Q: How can a nanobody grip a surface where charged helical side chains lie beside greasy patches and a histidine-bearing strand? The site belongs to a bacterial universal stress protein.

Target sequence: MVCYQDTDVAKATLKLSQKYAKEWHVAIDVVSTFKREEPLAIPEVKRMEDEFHVQIKEQFINSDIPYHAHLLVDIYSSGEQLVKFSEGKDYEFIFIGISKRSKVGKLLFGSTAQYIILNAPFPVITVNGLGR

Starting nanobody: QVQLVESGGGLVQAGGSLRLSCAASRSVFNIVDMGWYRQAPGKQRELVADISSSGRIKYADSVKGRFTIARDNAKNTAYLQMNSLKPEDTAVYYCNAVIRYNGAEQLWGQGTQVTVSS

Modelled complex:
């Protein structure tokens, strides 16, 4: 499972995950979230999903790795939605991109990354902007 | 099981025209987009043209003004009209679609050869 949240770090995360998926002969679930504060019309949610699905397709044009793209739209935080989506699945790894948040060096993760690391039911691999 | 079936490729002289079509083999409730990619020997697949269900169109710069994409949503079919063909357009042309059935995934056709002779 790849958590696709920040465009630049998420692209690096997705590239790295494809290398592992090839070695392990597995597919990738690419999952992004949108936290809604108020109800959204069904046609608007479908447009958001379609835009996301096309964006992810572009990352796999020259790849043989099977994938499924999911956009989650709910009132819950991104971390809550991602952990809940992963429950009852059969993943080898959960991949998440990380960005620096603090100059003090104690907390390098956003709230979403921190929640997933603490609560996810599978091994978590963190990827920085270097694709490592 | 859904398959994409391409047709309309072949050999044509420079300056000539071809029309490619791509049809889904079964009814699909939600095709997000349909399009054409091409691959010349030793190169990566590259976009040729893409059309969304809402009619938004994207062309590669190399084909703008020469190629036209259209979509018949009722038939789940895309068409690529290729005019003023050049030897550099020689490639295998792949139909691509994004479908939404259980999550979103992409489908590829088997490819059709287009050869443009000088």
């Amino acid at each position: 499972m790849v958590c696709y949240q920040d465009t630049d770090v998420a692209k690096a995360t997705l590239k790295l995950s494809q290398k592992y998926a090839k070695e392990w002969h597995v597919a990738i679930d690419v999952v992004s979230t949108f936290k809604r504060e108020e109800p959204l019309a069904i046609p608007e949610v479908k447009r958001m999903e379609d835009e996301f699905h096309v964006q992810i397709k572009e990352q796999f044009i020259n790849s043989d790795i099977p994938y499924h793209a999911h956009l989650l739209v709910d009132i819950y935080s991104s971390g809550e939605q991602l952990v809940k989506f992963s429950e009852g699945k059969d993943y080898e790894f959960i991949f998440i991109g990380i960005s620096k948040r603090s100059k003090v060096g104690k907390l390098l993760f956003g709230s979403t990354a921190q929640y997933i690391i603490l609560n996810a039911p599978f091994p978590v691999i963190t990827v920085n902007g270097l694709g490592r | 099981q859904v398959q994409l079936v391409e047709s309309g490729g072949g050999l044509v002289q420079a300056g000539g025209s071809l029309r490619l079509s791509c049809a889904a083999s079964r009814s699909v409730f939600n095709i997000v987009d349909m399009g054409w990619y091409r691959q010349a020997p030793g190169k990566q697949r590259e976009l040729v043209a893409d059309i969304s269900s809402s009619g938004r169109i994207k062309y590669a710069d190399s084909v703008k003004g020469r190629f036209t994409i259209a979509r018949d949503n009722a038939k789940n079919t895309a068409y690529l009209q290729m005019n003023s063909l050049k030897p550099e357009d020689t490639a295998v042309y792949y139909c691509n679609a994004v479908i939404r059935y259980n999550g979103a995934e992409q489908l590829w056709g088997q490819g059709t050869q287009v050869t443009v002779s000088s």

A: It has to reconcile charge, shape and hydrogen bonding. Every structure and binding effect here comes from computation rather than measurement. Numbering runs sequentially along each chain, not by an antibody scheme. Each mutant is built from, and compared with, the incumbent, the best design so far.

Q: Binder Arg56 grazes target Glu51, Glu105 hydrogen-bonds to target His68, and Gln106 rests on target Lys57 and Tyr67 while bonding to the Phe60 backbone. Do Arg56Thr, Glu105His and Gln106Glu improve affinity?

A: No, predicted affinity is far poorer, with no reliable pose. Disrupted CDR3 hydrogen bonds could be responsible, but no replacement is isolated.

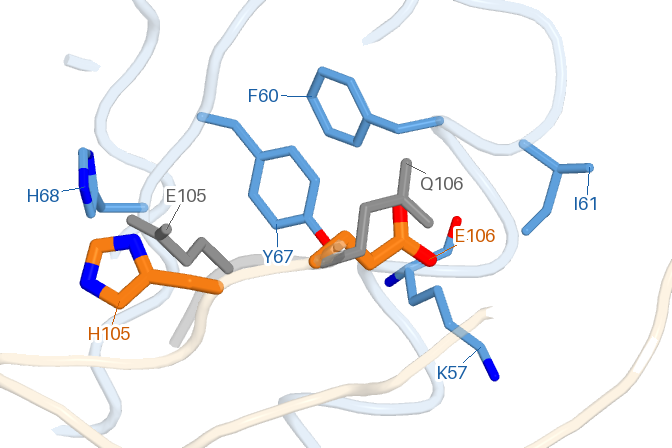
Gln106Glu and Glu105His overlaid on the earlier pose near target Phe60, Tyr67 and His68, with old side chains gray, new ones orange and target residues blue. Only one of the repeated predictions is pictured each time, with dashes for its possible hydrogen bonds; the text counts only contacts that most of the models share.

Q: Binder Asn96 brushes target Lys57. Arg100 pairs with target Glu49, near Lys46, and both it and Ala104 lean on target His53. Ala104 also bonds backbone to backbone with target Ala69. Do Asn96Phe, Arg100Ser and Ala104Val weaken binding?

A: Yes, greatly, in the prediction. The placement is uncertain, so the contacts cannot say why.

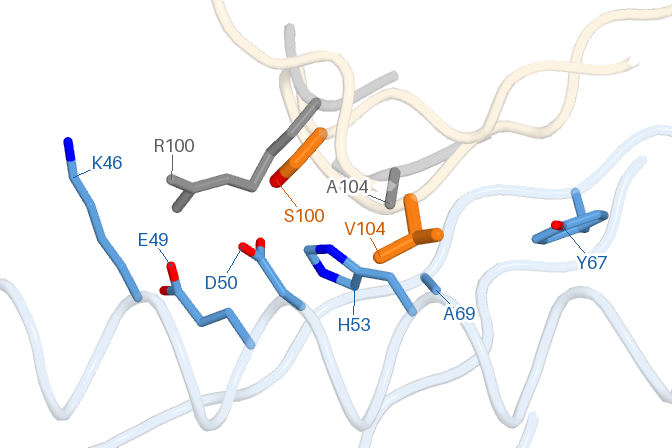
Ala104Val and Arg100Ser overlaid on the earlier pose near target Glu49, His53 and Ala69.

Q: Binder Asp33 touches target Val54 and forms a salt bridge with Lys57, while Gly103, next to Ala104, skims target Ala69 and His70. Do Asp33His, Gly103Ser and Ala104Pro make a better or worse binder?

A: A much worse one is predicted, without a settled pose. Histidine gives up the negative charge and proline has no backbone NH to donate; either might matter.

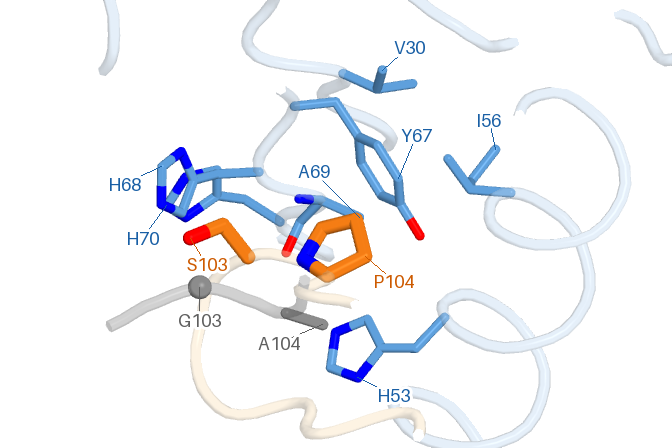
Ala104Pro and Gly103Ser overlaid on the earlier pose near target His53, Ala69 and His70.

Q: The binder's Asp50, in CDR2, also forms a salt bridge with target Lys57. Does Asp50His alone raise affinity?

A: No, computed affinity falls sharply, and no convincing complex emerges. A mostly neutral ring is probably a poor substitute for a carboxylate facing lysine.

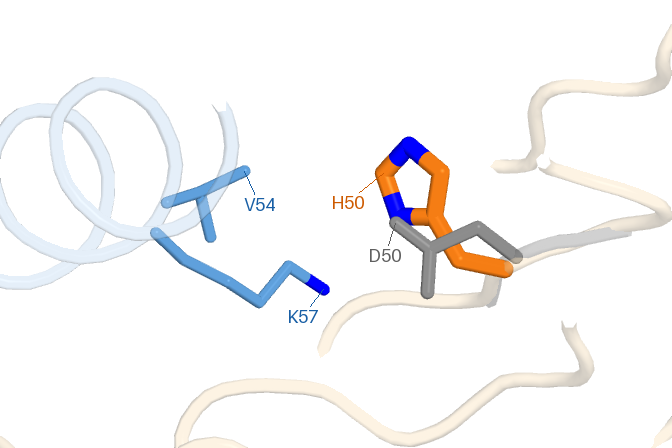
Asp50His beside target Val54 and Lys57.

Q: Target Lys57 pairs with binder Asp50, packs against Val98 and just reaches Asn96. Do Asp50Gly, Asn96Asp and Val98Phe weaken binding?

A: Yes, the modelled binding is far weaker and the orientation unclear. The new acid apparently cannot make up for the lost one, though phenylalanine's bulk may also interfere.

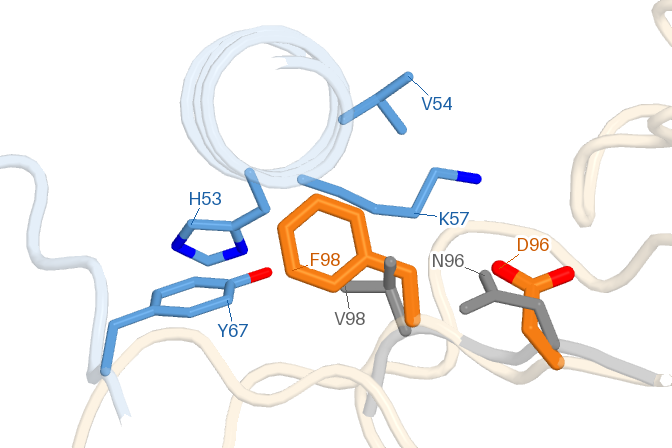
Val98Phe and Asn96Asp overlaid on the earlier pose near target His53 and Lys57.

Q: Binder Val32 rests on the target's Asp50, the binder's own Asp50 pairs with target Lys57, and Gly103 skirts the target strand. Are Val32Ile, Asp50Arg and Gly103Leu better or worse?

A: Much worse, by prediction, with no dependable pose. Arginine could repel target Lys57, but the other replacements may share the blame.

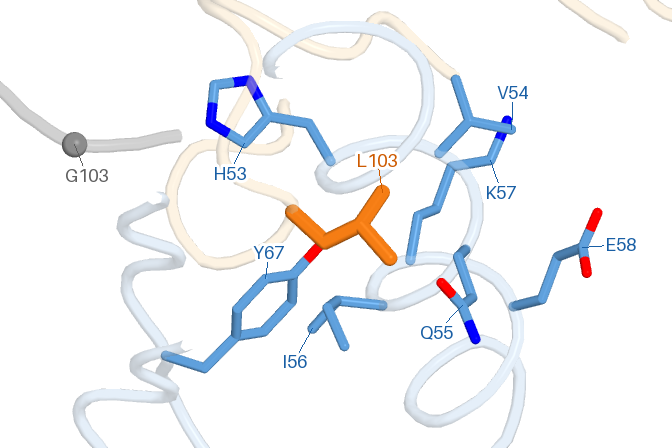
Gly103Leu overlaid on the earlier pose, with target His53, Lys57 and Tyr67.

Q: Binder Ala104 meets target His53 and the Ala69 backbone. Does Ala104Val by itself improve affinity?

A: No, expected affinity is far lower, and the docking is unresolved. Valine branches right beside the backbone, which may disturb the pairing with the target strand.

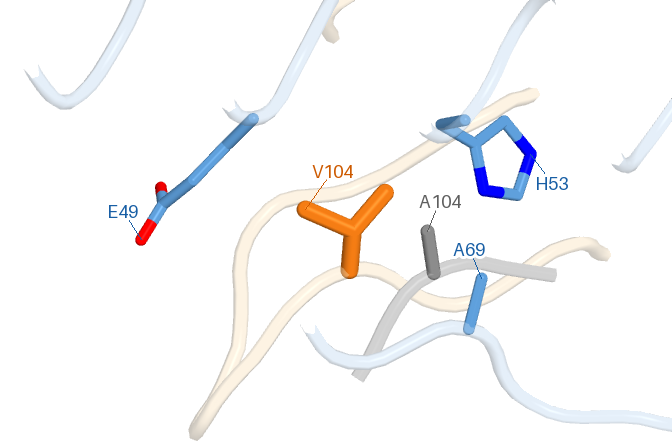
Ala104Val beside target Glu49, His53 and Ala69.

Q: Binder Gly103 only skims target Ala69 and His70. Does Gly103Leu alone weaken binding?

A: Yes, severely in the model, which finds no firm placement. Such light contacts explain little; CDR3 may need a backbone turn that glycine adopts most easily.

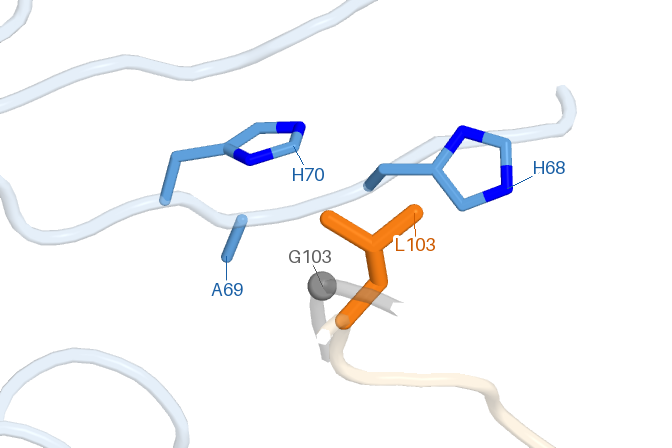
Gly103Leu beside target His68, Ala69 and His70.

Q: Binder Arg56 grazes target Glu51, Asn102 grazes target His68 and His70, and Gly103 lies alongside. Do Arg56Leu, Asn102Tyr and Gly103Gln help or hurt?

A: They are predicted to hurt badly, leaving the pose in doubt. Losing glycine is again a plausible cause, though not separable here.

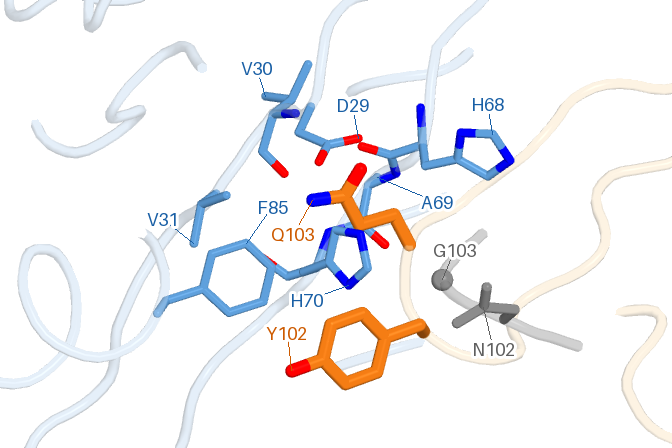
Gly103Gln and Asn102Tyr overlaid on the earlier pose near target His68 and His70.

Q: Binder Asp33 pairs with target Lys57, Ser53 brushes target Asp50, and Gly103 borders target Ala69. Do Asp33Asn, Ser53Ala and Gly103Ser give better affinity?

A: No, far poorer predicted affinity, with no trustworthy pose. These modest changes in size still remove a charge and some loop flexibility, and either could count.

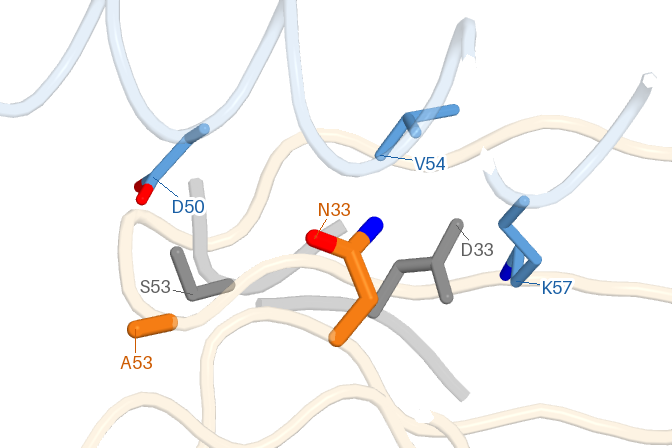
Asp33Asn and Ser53Ala near target Asp50, Val54 and Lys57.

Q: Binder Gln106 lies against target Lys57 and Tyr67 and hydrogen-bonds to the Phe60 backbone. Does Gln106Trp weaken binding?

A: Yes, computed binding is much weaker and the arrangement uncertain. A rigid indole probably cannot reproduce the slender amide's fit and hydrogen bond.

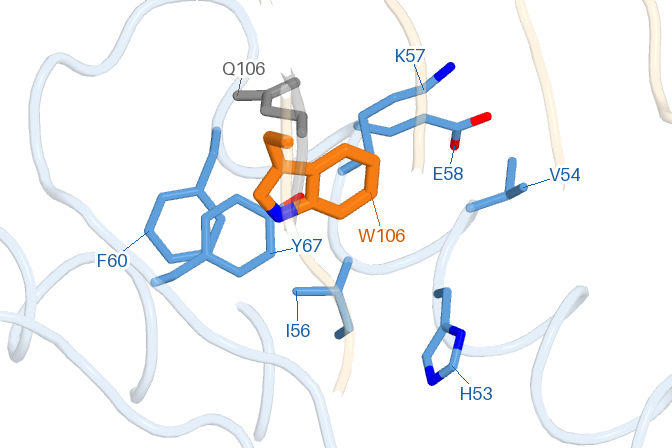
Gln106Trp overlaid on the earlier pose near target Lys57, Phe60 and Tyr67.

Q: Returning to binder Asp50 and its salt bridge with target Lys57, does Asp50Met make a better or worse binder?

A: Far worse, according to the model, with no clear pose. As with histidine, the likely cost is depriving the lysine of a charged partner.

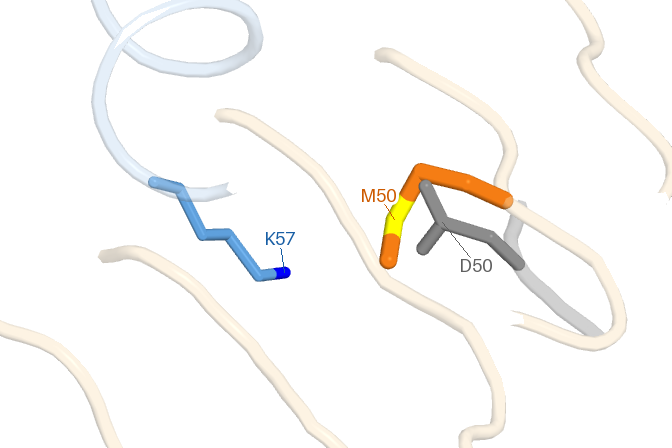
Asp50Met beside target Lys57.

Q: Binder Arg100 pairs with target Glu49 and packs against His53, with the target's positive Lys46 nearby. Does Arg100Phe improve affinity?

A: No, predicted affinity drops steeply, and the placement is unreliable. Phenylalanine may suit these charged surroundings poorly, and nothing is added to offset the lost salt bridge.

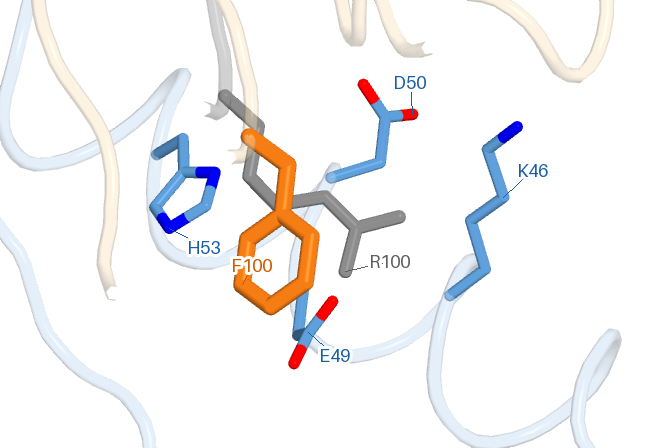
Arg100Phe among target Lys46, Glu49, Asp50 and His53.

Q: Binder Asp33 pairs with target Lys57, Gly103 skims the target strand, and Glu105 bonds to target His68. Do Asp33Ile, Gly103Asn and Glu105Val weaken binding?

A: Yes, heavily in the prediction, with no credible pose. Isoleucine and valine cannot make the acids' polar contacts, and the glycine is gone too, so the cause is ambiguous.

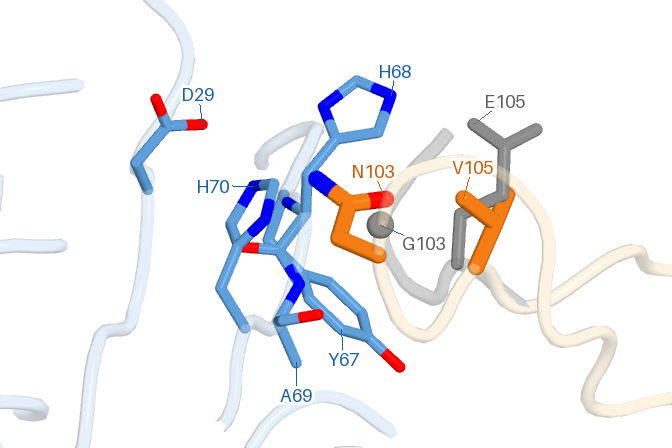
Gly103Asn and Glu105Val overlaid on the earlier pose near target His68, Ala69 and His70.

Q: Binder Lys58, in CDR2, only just reaches target Glu58. Does Lys58Arg make a better or worse binder?

A: A better one is predicted, and it becomes the incumbent. Arg58 forms a salt bridge with target Glu58, which also gains a hydrogen bond from binder Tyr37. Arginine's longer reach and broad charged tip probably outweigh two unfavorable approaches: Arg58 to target Lys57, and binder Asp50 to target Glu58.

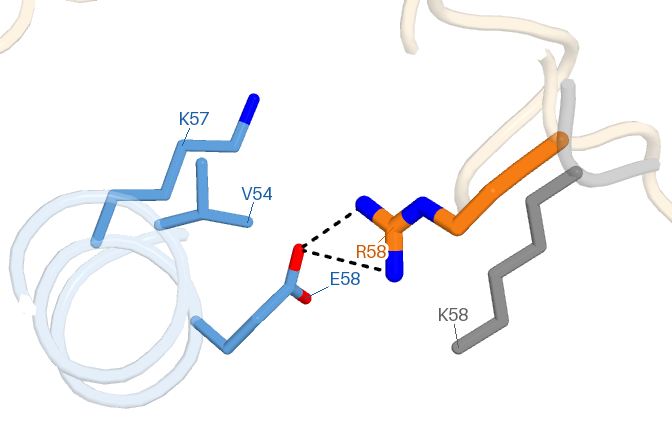
Lys58Arg beside target Val54, Lys57 and Glu58.

Q: With Arg58 kept, binder Asp33 and Asp50 still pair with target Lys57, and Glu105 with target His68. Do Asp33His, Asp50Glu and Glu105Leu improve affinity?

A: No, modelled affinity is far below the incumbent's, and the pose is doubtful. Glutamate keeps the charge but might crowd target Glu58, while the other replacements remove acids. Any could contribute.

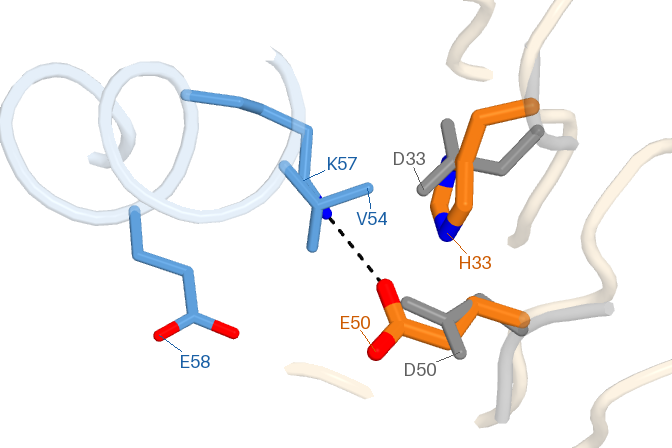
Asp33His and Asp50Glu near target Lys57 and Glu58.

Q: In the incumbent, Asn96 hydrogen-bonds to target Lys57 alongside the Asp33 salt bridge, and Ala104 still meets target His53 and Ala69. Do Asp33Trp, Asn96Asp and Ala104Lys weaken binding?

A: Yes, binding is expected to be much weaker, with no well-defined complex. Tryptophan may disrupt the polar cluster around target Lys57, but its effect is not isolated.

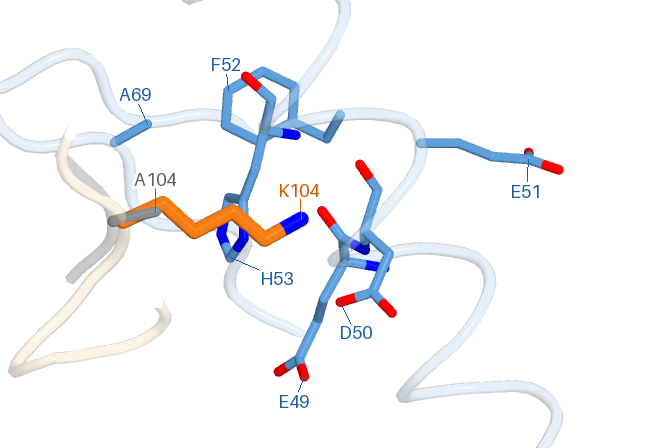
Ala104Lys overlaid on the earlier pose near target Glu49, Phe52, His53 and Ala69.

Q: Binder Phe29 has no consistent target contact. Arg100 now pairs with target Glu49 and Asp50 and leans on Lys46 and His53, while Ala104 touches target His53 and Ala69. Do Phe29Ser, Arg100Ser and Ala104Trp make a better or worse binder?

A: A better one, by prediction, and all three replacements are kept. Neither serine holds a steady contact. Trp104 retains the backbone bond to target Ala69 and spreads across Glu49, Phe52, His53, Ala69, His70 and Leu71. Binder Val32 moves from target Asp50 to His53, which Val98 now touches too. The indole plausibly fills the space between helix and strand, perhaps with room freed by Ser100, but no mutant separates their contributions.

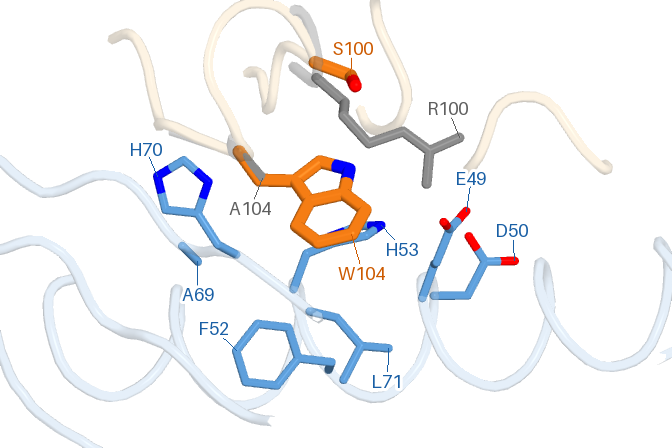
Ala104Trp and Arg100Ser near target Glu49, Phe52, His53, Ala69 and Leu71.

Q: Which design is best overall?

A: That one, carrying Phe29Ser, Lys58Arg, Arg100Ser and Ala104Trp. It is predicted to bind far better than the starting nanobody, with a confidently modelled interface.

Final sequence: QVQLVESGGGLVQAGGSLRLSCAASRSVSNIVDMGWYRQAPGKQRELVADISSSGRIRYADSVKGRFTIARDNAKNTAYLQMNSLKPEDTAVYYCNAVISYNGWEQLWGQGTQVTVSS

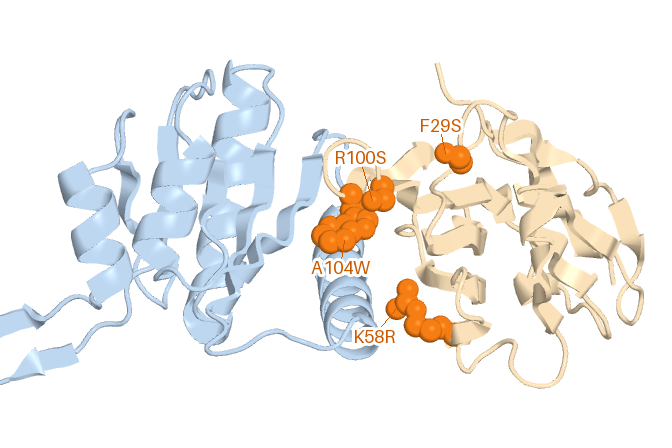
The final complex, with the target pale blue, the binder pale orange and the changed side chains as orange spheres.

Q: What does this target want from a binder?

A: The predictions favor aspartates at binder positions 33 and 50 facing target Lys57, with firmer evidence for 50, and arginine at 58 for target Glu58. In CDR3 they favor glycine at 103, tryptophan at 104 in company with serine at 100, glutamate at 105 for target His68, and glutamine at 106 for the target's Phe60 backbone. Binder Val32 and Val98 cover target His53, while framework Tyr37 and Trp108 rest on target Ile61, and Gln44 and Arg45 meet target Asn62.

They disfavor neutral replacements at binder position 50, leucine at 103, valine at 104, phenylalanine at 100 and tryptophan at 106. Added bulk appears useful only where its shape fits and the backbone pairing with target Ala69 survives.